The surface that the binder covered on shikimate kinase from Cytophagales was built from helices and their adjoining loops, with nonpolar side chains lying among charged ones. The binder was a helical miniprotein of 64 residues. All structures and effects on binding described here were computed, and none was measured.

Target sequence: MEFSRLIYLIGLPGSGKSSVGKVLSSKLDCDFIDLDEWIEKNEKTSIKEIFAVKGENYFRDLETHALEILSDKFVTGTVISTGGGTPCYNDNIRLLKSTGLLVYLKTDIDVLVKRIESNLTEKDNRPLFNAVDIESKYKALLRDRSSYYENAHLIVDTGRLTEIEIADLILSEIRQ

Starting binder: MFKEAVEAVYAGDMEAFRRHLAELQEIARRGGIRDENDRLSLEILAVASTQDNPEAYLDRVLFS

This is the structural model for those sequences.
Amino acid sequence: MEFSRLIYLIGLPGSGKSSVGKVLSSKLDCDFIDLDEWIEKNEKTSIKEIFAVKGENYFRDLETHALEILSDKFVTGTVISTGGGTPCYNDNIRLLKSTGLLVYLKTDIDVLVKRIESNLTEKDNRPLFNAVDIESKYKALLRDRSSYYENAHLIVDTGRLTEIEIADLILSEIRQ
Amino acid sequence: MFKEAVEAVYAGDMEAFRRHLAELQEIARRGGIRDENDRLSLEILAVASTQDNPEAYLDRVLFS
């Protein structure tokens, strides 16, 4: 049986959306798209630069436009990892739930903090983070965003599970 | 170099923020900011200074 549904992964930054998504798409033998990377490729610039030059509303409109294109385009199934804010703006939660299976990767804040701290000097080189109380900001993000995330069709507490174990849980839900 | 400006934003000390930003902008004018990530960081702080709520703007950029 060929998988023919869209699967969206949502959750706070660092929750493992892309890494779990790649494992899941491999197990489903379907495409994987990282929404932020798709936007950056399409715009030929980084998301942080889009925020600085064009502003947040512009970026959030790009997110919605990307979702509309991607959800309209696919004949076969695709796993899409989203940005942390994607479900929280422009009523995107309704689009996500109506066009695919929405999965929230719920990861403990202390794990998220460790992940973001380990990546600060890597891809984006973010000198602004050195003065930030990352844990406090993650707590505020979760407080503001949890109502959107909890709207998912499936909520996976990632806990101590490996990416493979998380993907297997999602697969069991799809195949029931 | 950026730490003091960011700390001032999160402390709500706009006078300190503007002072540190002006120092960074002077360094940039003299050619002292050449790294692309540092250039972007300065641009972000400059935009933050124009916002009704600079802290909220920074949070959204950093945790988008």
């Amino acid at each position: 049986m060929e998988f023919s549904r869209l699967i969206y992964l949502i959750g706070l930054p660092g929750s493992g959306k892309s890494s779990v998504g790649k494992v899941l798409s491999s197990k489903l033998d379907c495409d994987f798209i990282d929404l932020d990377e798709w936007i950056e490729k399409n715009e030929k610039t980084s998301i942080k630069e889009i925020f600085a030059v064009k502003g947040e509303n512009y970026f959030r409109d790009l997110e919605t436009h990307a979702l509309e294109i991607l959800s309209d385009k696919f004949v076969t199934g695709t796993v899409i990892s989203t940005g942390g804010g994607t479900p929280c703006y422009n009523d995107n939660i309704r689009l996500l739930k109506s066009t695919g299976l929405l999965v929230y990767l719920k990861t403990d804040i202390d794990v998220l903090v460790k992940r973001i701290e380990s990546n600060l000097t890597e891809k984006d080189n973010r000198p602004l983070f050195n003065a930030v109380d990352i844990e406090s900001k993650y707590k505020a993000l979760l407080r503001d965003r949890s109502s959107y995330y909890e709207n998912a069709h499936l909520i996976v507490d990632t806990g101590r599970l490996t990416e493979i174990e998380i993907a297997d849980l999602i697969l069991s839900e799809i195949r029931q | 170099m950026f730490k003091e400006a960011v700390e001032a934003v999160y402390a709500g000390d706009m006078e300190a923020f503007r002072r540190h930003l002006a120092e960074l902008q002077e360094i940039a004018r003299r050619g002292g900011i050449r790294d692309e990530n540092d250039r972007l960081s300065l641009e972000i702080l400059a935009v933050a200074s124009t916002q009704d709520n600079p802290e909220a703007y920074l949070d959204r950029v950093l945790f988008s």

In the starting model, the binder's first and third helices met the target around Leu128, and its third also reached the target's Lys48, Glu49 and Ala52. The fourth helix extended from the target's Phe51 to Lys137 and Leu141. Each design was made from, and compared with, the best one so far, called the reference.

The edits p.Val47Ile + p.Leu58Tyr rendered the binder neither more nor less sticky in the prediction. In the third helix, isoleucine rested against the target's Ala52 as valine had. In the fourth, Leu58 had only grazed the target's Leu128, and tyrosine found no steady partner. Neither larger side chain reached anything new, and the starting binder remained the reference.

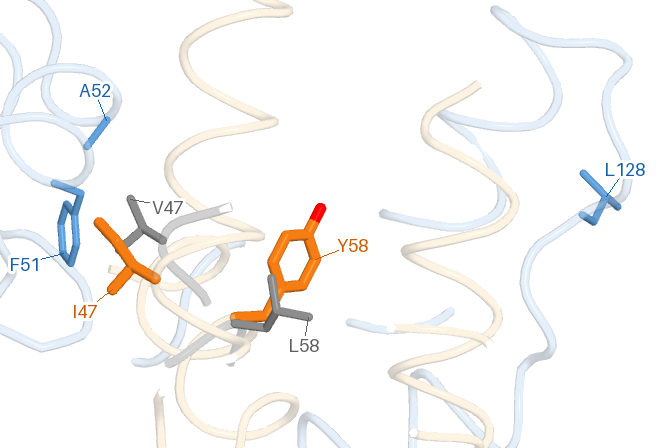
The p.Val47Ile + p.Leu58Tyr edits near the target's Phe51, Ala52 and Leu128, with old side chains gray, new ones orange and target residues blue. These views use one predicted model apiece and draw its polar contacts as dashes; the description keeps to bonds found in a majority of the models.

With p.Tyr10Ser present, the binder's predicted hold stayed about the same. The first-helix tyrosine had lain against the target's Val132 and Lys137, whereas serine scarcely reached Lys137. Either the ring contributed little, or gains elsewhere offset its loss, among them a hydrogen bond from the binder's Tyr57 to the backbone of the target's Phe51. The edit was not kept.

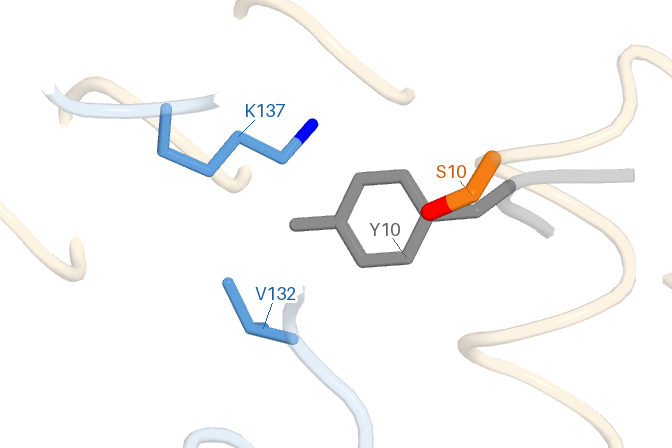
The p.Tyr10Ser edit beside the target's Val132 and Lys137.

The p.Asn37Tyr + p.Ser41Leu variant was predicted to bind far less tightly than the reference. These small, polar residues of the third helix had touched the target's Asn125 and Leu128, respectively. Their bulkier replacements may have crowded that stretch, but the variant could not be placed reliably, and neither edit could be singled out. Both were dropped.

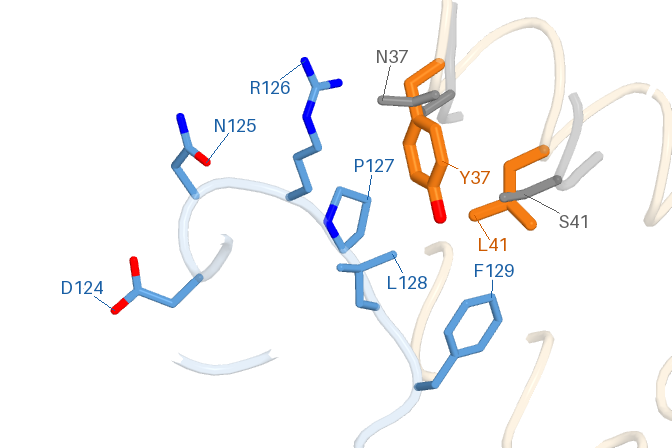
The p.Asn37Tyr + p.Ser41Leu edits with target residues Asp124 through Phe129.

For p.Glu43Tyr + p.Phe63Leu, the computed affinity was lower than that of the reference. The binder's Glu43 had touched the target's Ala52, while Phe63, at the end of the fourth helix, had nestled among the target's Phe129, Val132, Lys137 and Leu141. A shorter leucine might have filled that space less well, although the uncertain placement and the accompanying edit left the cause open. The reference stood.

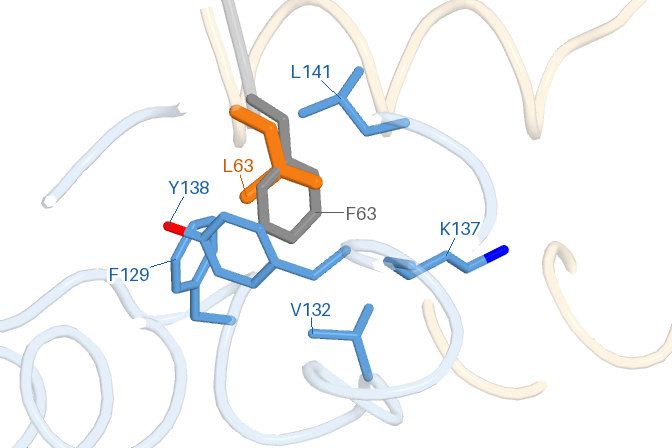
The p.Phe63Leu edit among the target's Phe129, Val132, Lys137, Tyr138 and Leu141.

Once the binder acquired p.Val47Thr + p.Arg60Gln, the complex was predicted to be far more stable. Threonine kept valine's contact with the target's Ala52. In the fourth helix, Arg60 had formed a salt bridge with the target's Glu56, whereas the shorter, neutral glutamine lay against the target's Ile47 and Phe51.

The whole binder also shifted. Its Asn37 and Asp38 reached the target's Pro127, and its Glu36 was no longer close to the like charge of the target's Glu49, though Arg39 lost its salt bridge to that residue. Better overall seating plausibly outweighed the lost ion pairs, but the credit could not be divided between the edits. This design became the reference.

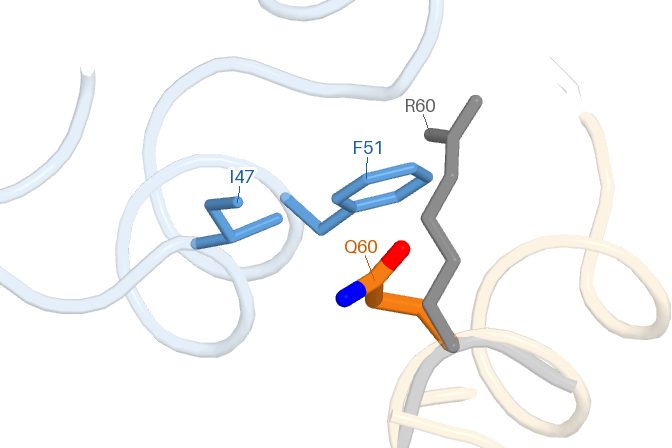
The p.Arg60Gln edit beside the target's Ile47 and Phe51, with the old binder laid onto the new pose.

Carrying p.Leu45Met + p.Phe63Ala, the binder was expected to attach far less firmly. Its third-helix Leu45 had touched the target's Leu128, and in the shifted arrangement Phe63 occupied a pocket lined by the target's Pro13, Ile116, Ile134, Lys137 and Tyr138. Alanine would leave most of that pocket empty, a likely cost, though methionine may have contributed too. No dependable arrangement emerged, and the pair was discarded.

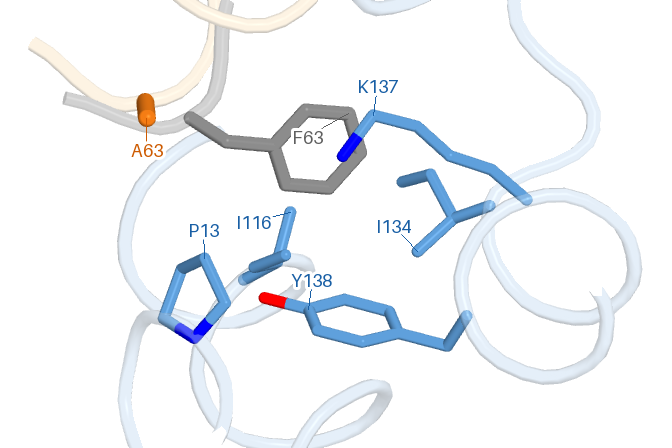
The p.Phe63Ala edit amid the target's Pro13, Ile116, Ile134, Lys137 and Tyr138.

On its own, p.Leu45Phe rendered the modelled binder far less sticky. Leucine's contact with the target's Leu128 gave way to a complex with no trustworthy geometry. Since both side chains are hydrophobic, shape was the likelier issue: a rigid ring may have fitted poorly against the target or among the binder's own helices. Leucine was retained.

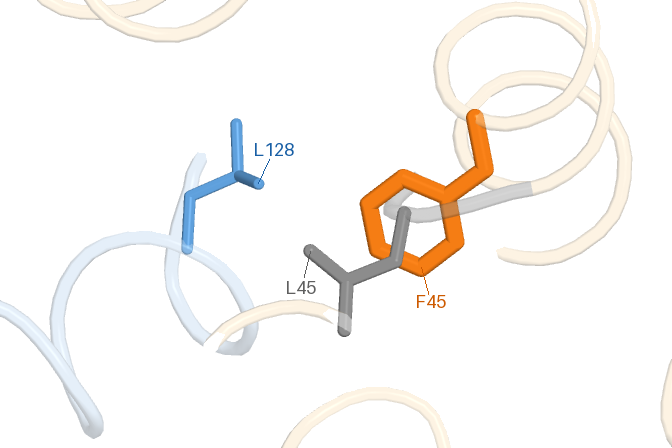
The p.Leu45Phe edit next to the target's Leu128.

With p.Lys3Gly in place, the predicted hold loosened greatly. Lysine and glycine alike only brushed the target's Ala131, so direct contact did not explain the loss. Glycine tends to destabilize helices and may have unsettled the first one. Elsewhere, the binder's Val6 left the target's Val132, and its Ser41 lost a hydrogen bond to the backbone of the target's Leu128. The edit was rejected.

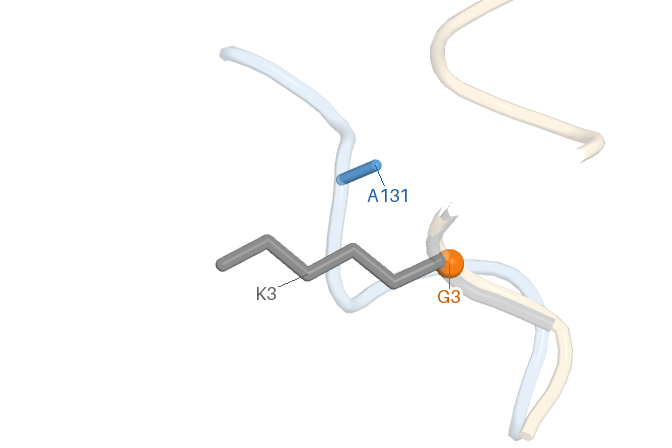
The p.Lys3Gly edit near the target's Ala131, with the old binder laid onto the new pose.

The p.Tyr57Met + p.Phe63Met variant bound about as tightly as the reference in the calculation. In the fourth helix, Met57 preserved tyrosine's contact with the target's Phe51 but not with Ala52. Met63 stayed in the pocket, giving up the target's Ile134 and reaching Leu141. A long, flexible, nonpolar chain could apparently stand in for the ring there. The reference was unchanged.

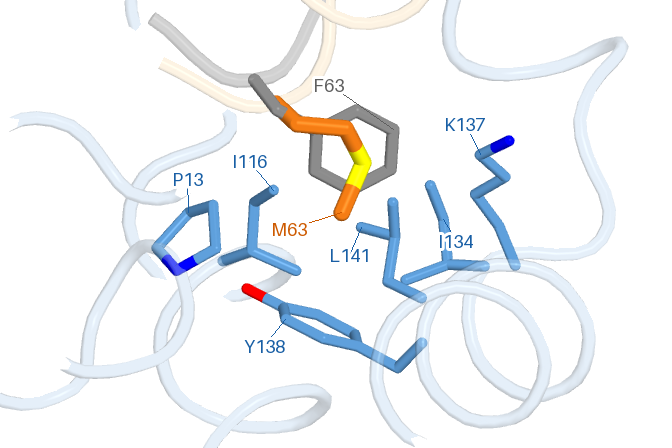
The p.Phe63Met edit among the target's Pro13, Ile116, Ile134, Lys137, Tyr138 and Leu141.

The predicted affinity of p.Ser41Phe + p.Gln51His fell below that of the reference. The binder's Phe41 touched the target's Pro127 and Leu128 but could not make serine's hydrogen bond to the Leu128 backbone. In a binder loop, Gln51 had hydrogen-bonded to the backbone of the target's Phe51 and Ala52, and histidine kept only the Ala52 bond. Either change could have impaired the fit, and neither was kept.

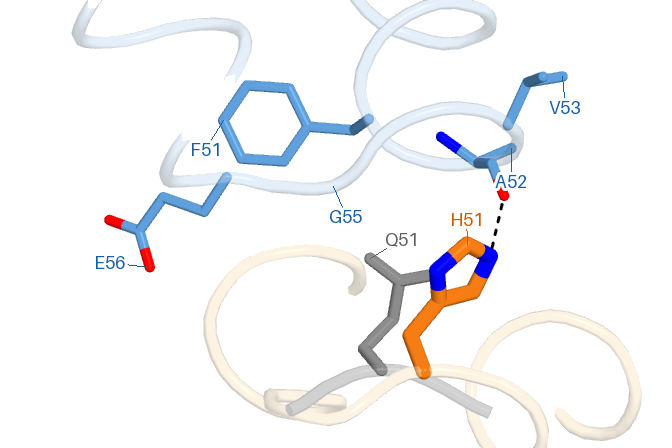
The p.Gln51His edit beside the target's Phe51, Ala52, Val53, Gly55 and Glu56.

When the binder acquired p.Leu45Lys + p.Leu62Tyr, the computed complex became far less stable. Both leucines had touched the target's Leu128, and Leu62, in the fourth helix, had also met Phe129. A charge and a larger, hydroxyl-bearing ring probably suited this oily patch poorly, though the unreliable placement revealed no specific clash. Both leucines stayed.

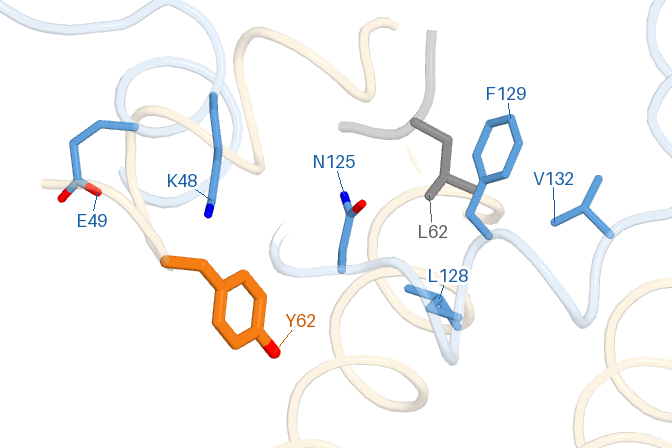
The p.Leu62Tyr edit near the target's Lys48, Asn125, Leu128, Phe129 and Val132, with the variant laid onto the earlier design's pose.

Bearing p.Thr47Lys + p.Glu55Trp, the binder was predicted to attach far less firmly. Lysine hardly touched the target's Ala52, against which the compact threonine had rested. In the fourth helix, tryptophan abolished Glu55's salt bridge with the target's Lys137 and made no lasting contact in return. Either loss could have mattered, and the pair was set aside.

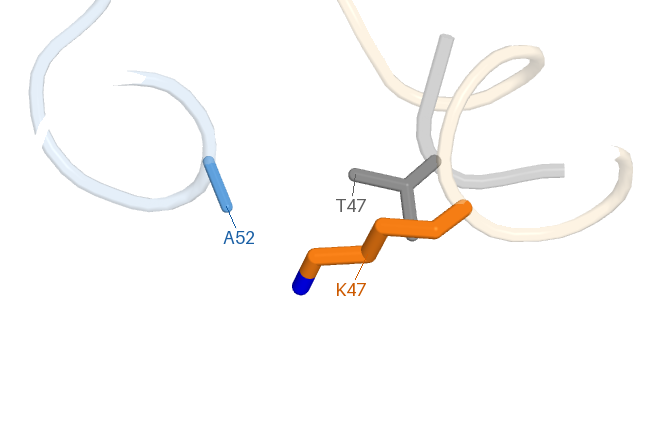
The p.Thr47Lys edit opposite the target's Ala52.

The edits p.Thr47Trp + p.Tyr57Ser rendered the binder far less sticky in the model. Trp47 spread over the target's Phe51 and Ala52, the surface Tyr57 had covered, while Ser57 barely reached Phe51. The binder's Phe2 and Asp38 also left the target's Pro127. Supplying a ring from another helix seemingly failed to preserve the fit, whether through tryptophan's bulk or tyrosine's absence. Neither edit was adopted.

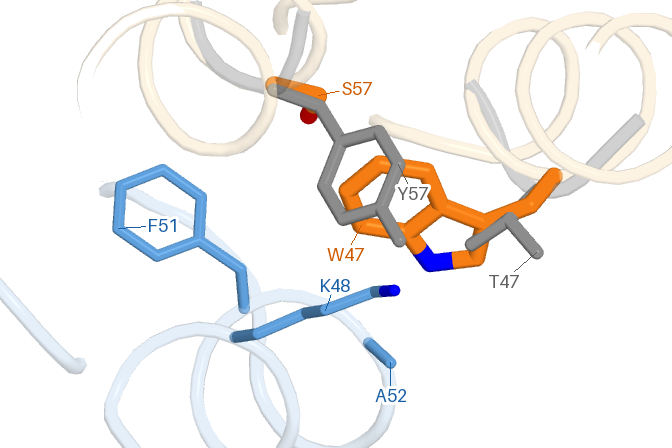
The p.Thr47Trp + p.Tyr57Ser edits around the target's Lys48, Phe51 and Ala52.

With p.Ser41Phe alone, the predicted hold loosened. The ring again met the target's Pro127 and Leu128 at the expense of serine's hydrogen bond, and the binder's Asn37 lost touch with the target's Asp124 and Pro127. This edit was thus sufficient for a loss without p.Gln51His, perhaps because its bulk displaced neighboring residues. It was not retained.

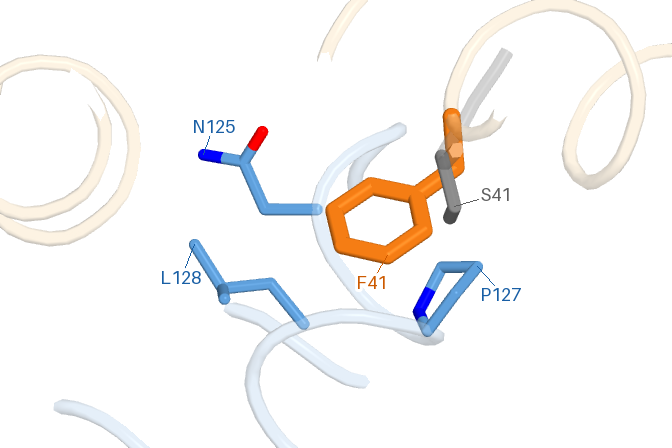
The p.Ser41Phe edit against the target's Asn125, Pro127 and Leu128.

The p.Leu40Arg variant was predicted to bind more tightly than the reference. In the third helix, leucine had set a nonpolar group against the target's acidic Asp124. Arginine preserved the contact and added a salt bridge, a charge match that probably explained the gain. The binder's Ser41 lost its hydrogen bond here too, so that bond appeared dispensable. This design became the reference.

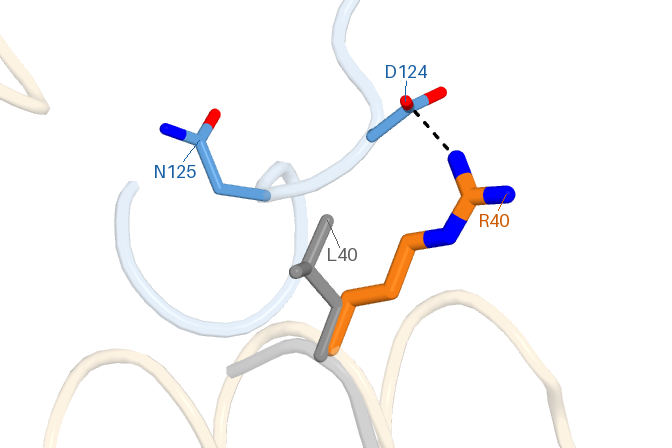
The p.Leu40Arg edit beside the target's Asp124 and Asn125.

For p.Ser41Thr + p.Asn53Gln, the computed affinity was higher than that of the reference. Serine had touched the target's Leu128, and threonine, one methyl group larger, reached Pro127 as well. Glutamine, in a binder loop, skimmed the target's Glu56 just as asparagine had. The contacts suggested that threonine filled a small gap without phenylalanine's bulk, although the edits were not tested separately. Both were carried forward.

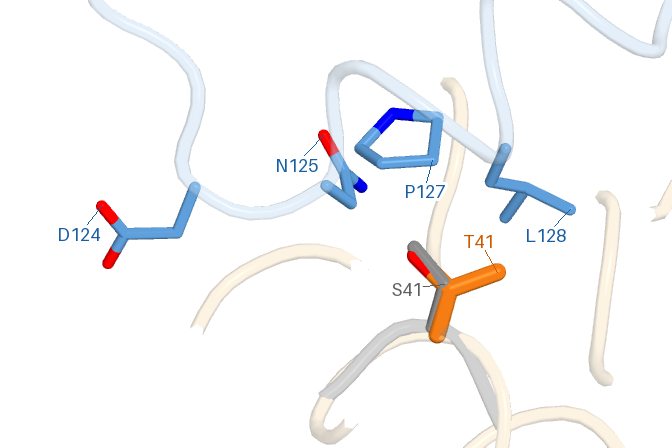
The p.Ser41Thr edit with the target's Asp124, Asn125, Pro127 and Leu128.

The best design overall therefore carried p.Leu40Arg + p.Ser41Thr + p.Val47Thr + p.Asn53Gln + p.Arg60Gln. It was predicted to bind far better than the starting binder, with a confidently modelled interface.

Final binder: MFKEAVEAVYAGDMEAFRRHLAELQEIARRGGIRDENDRRTLEILATASTQDQPEAYLDQVLFS

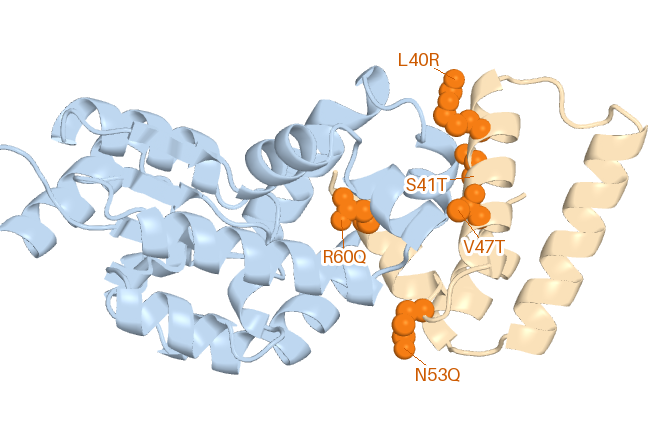
The whole final complex, with the target pale blue, the binder pale orange and side chains that differ from the start shown as orange spheres.

On this target, the predictions favored a large nonpolar side chain, phenylalanine or methionine, at binder position 63, in the pocket around the target's Pro13, Ile116 and Tyr138. They favored keeping the binder's Leu45 and Leu62, with an acidic residue nearby, such as Glu55 or Asp59, to meet the target's Lys137. Along the target's Asp124 to Leu128 stretch, they preferred arginine at binder position 40, first salt-bridged to Asp124 and in the final model hydrogen-bonded to its backbone, and a small residue such as threonine at 41. Over the target's Ile47, Phe51 and Ala52, the favored binder combination was compact Thr47, neutral Gln60 and a sizeable side chain at 57, with Gln51 bonding to the target's backbone.

The clearest things to avoid were phenylalanine at binder positions 41 or 45 and glycine at 3, each predicted to weaken binding on its own. Shortening the side chain at 63 or 57, enlarging those at 47 or 62 substantially, and removing the charge at 55 also accompanied predicted losses, though only in combination with other edits.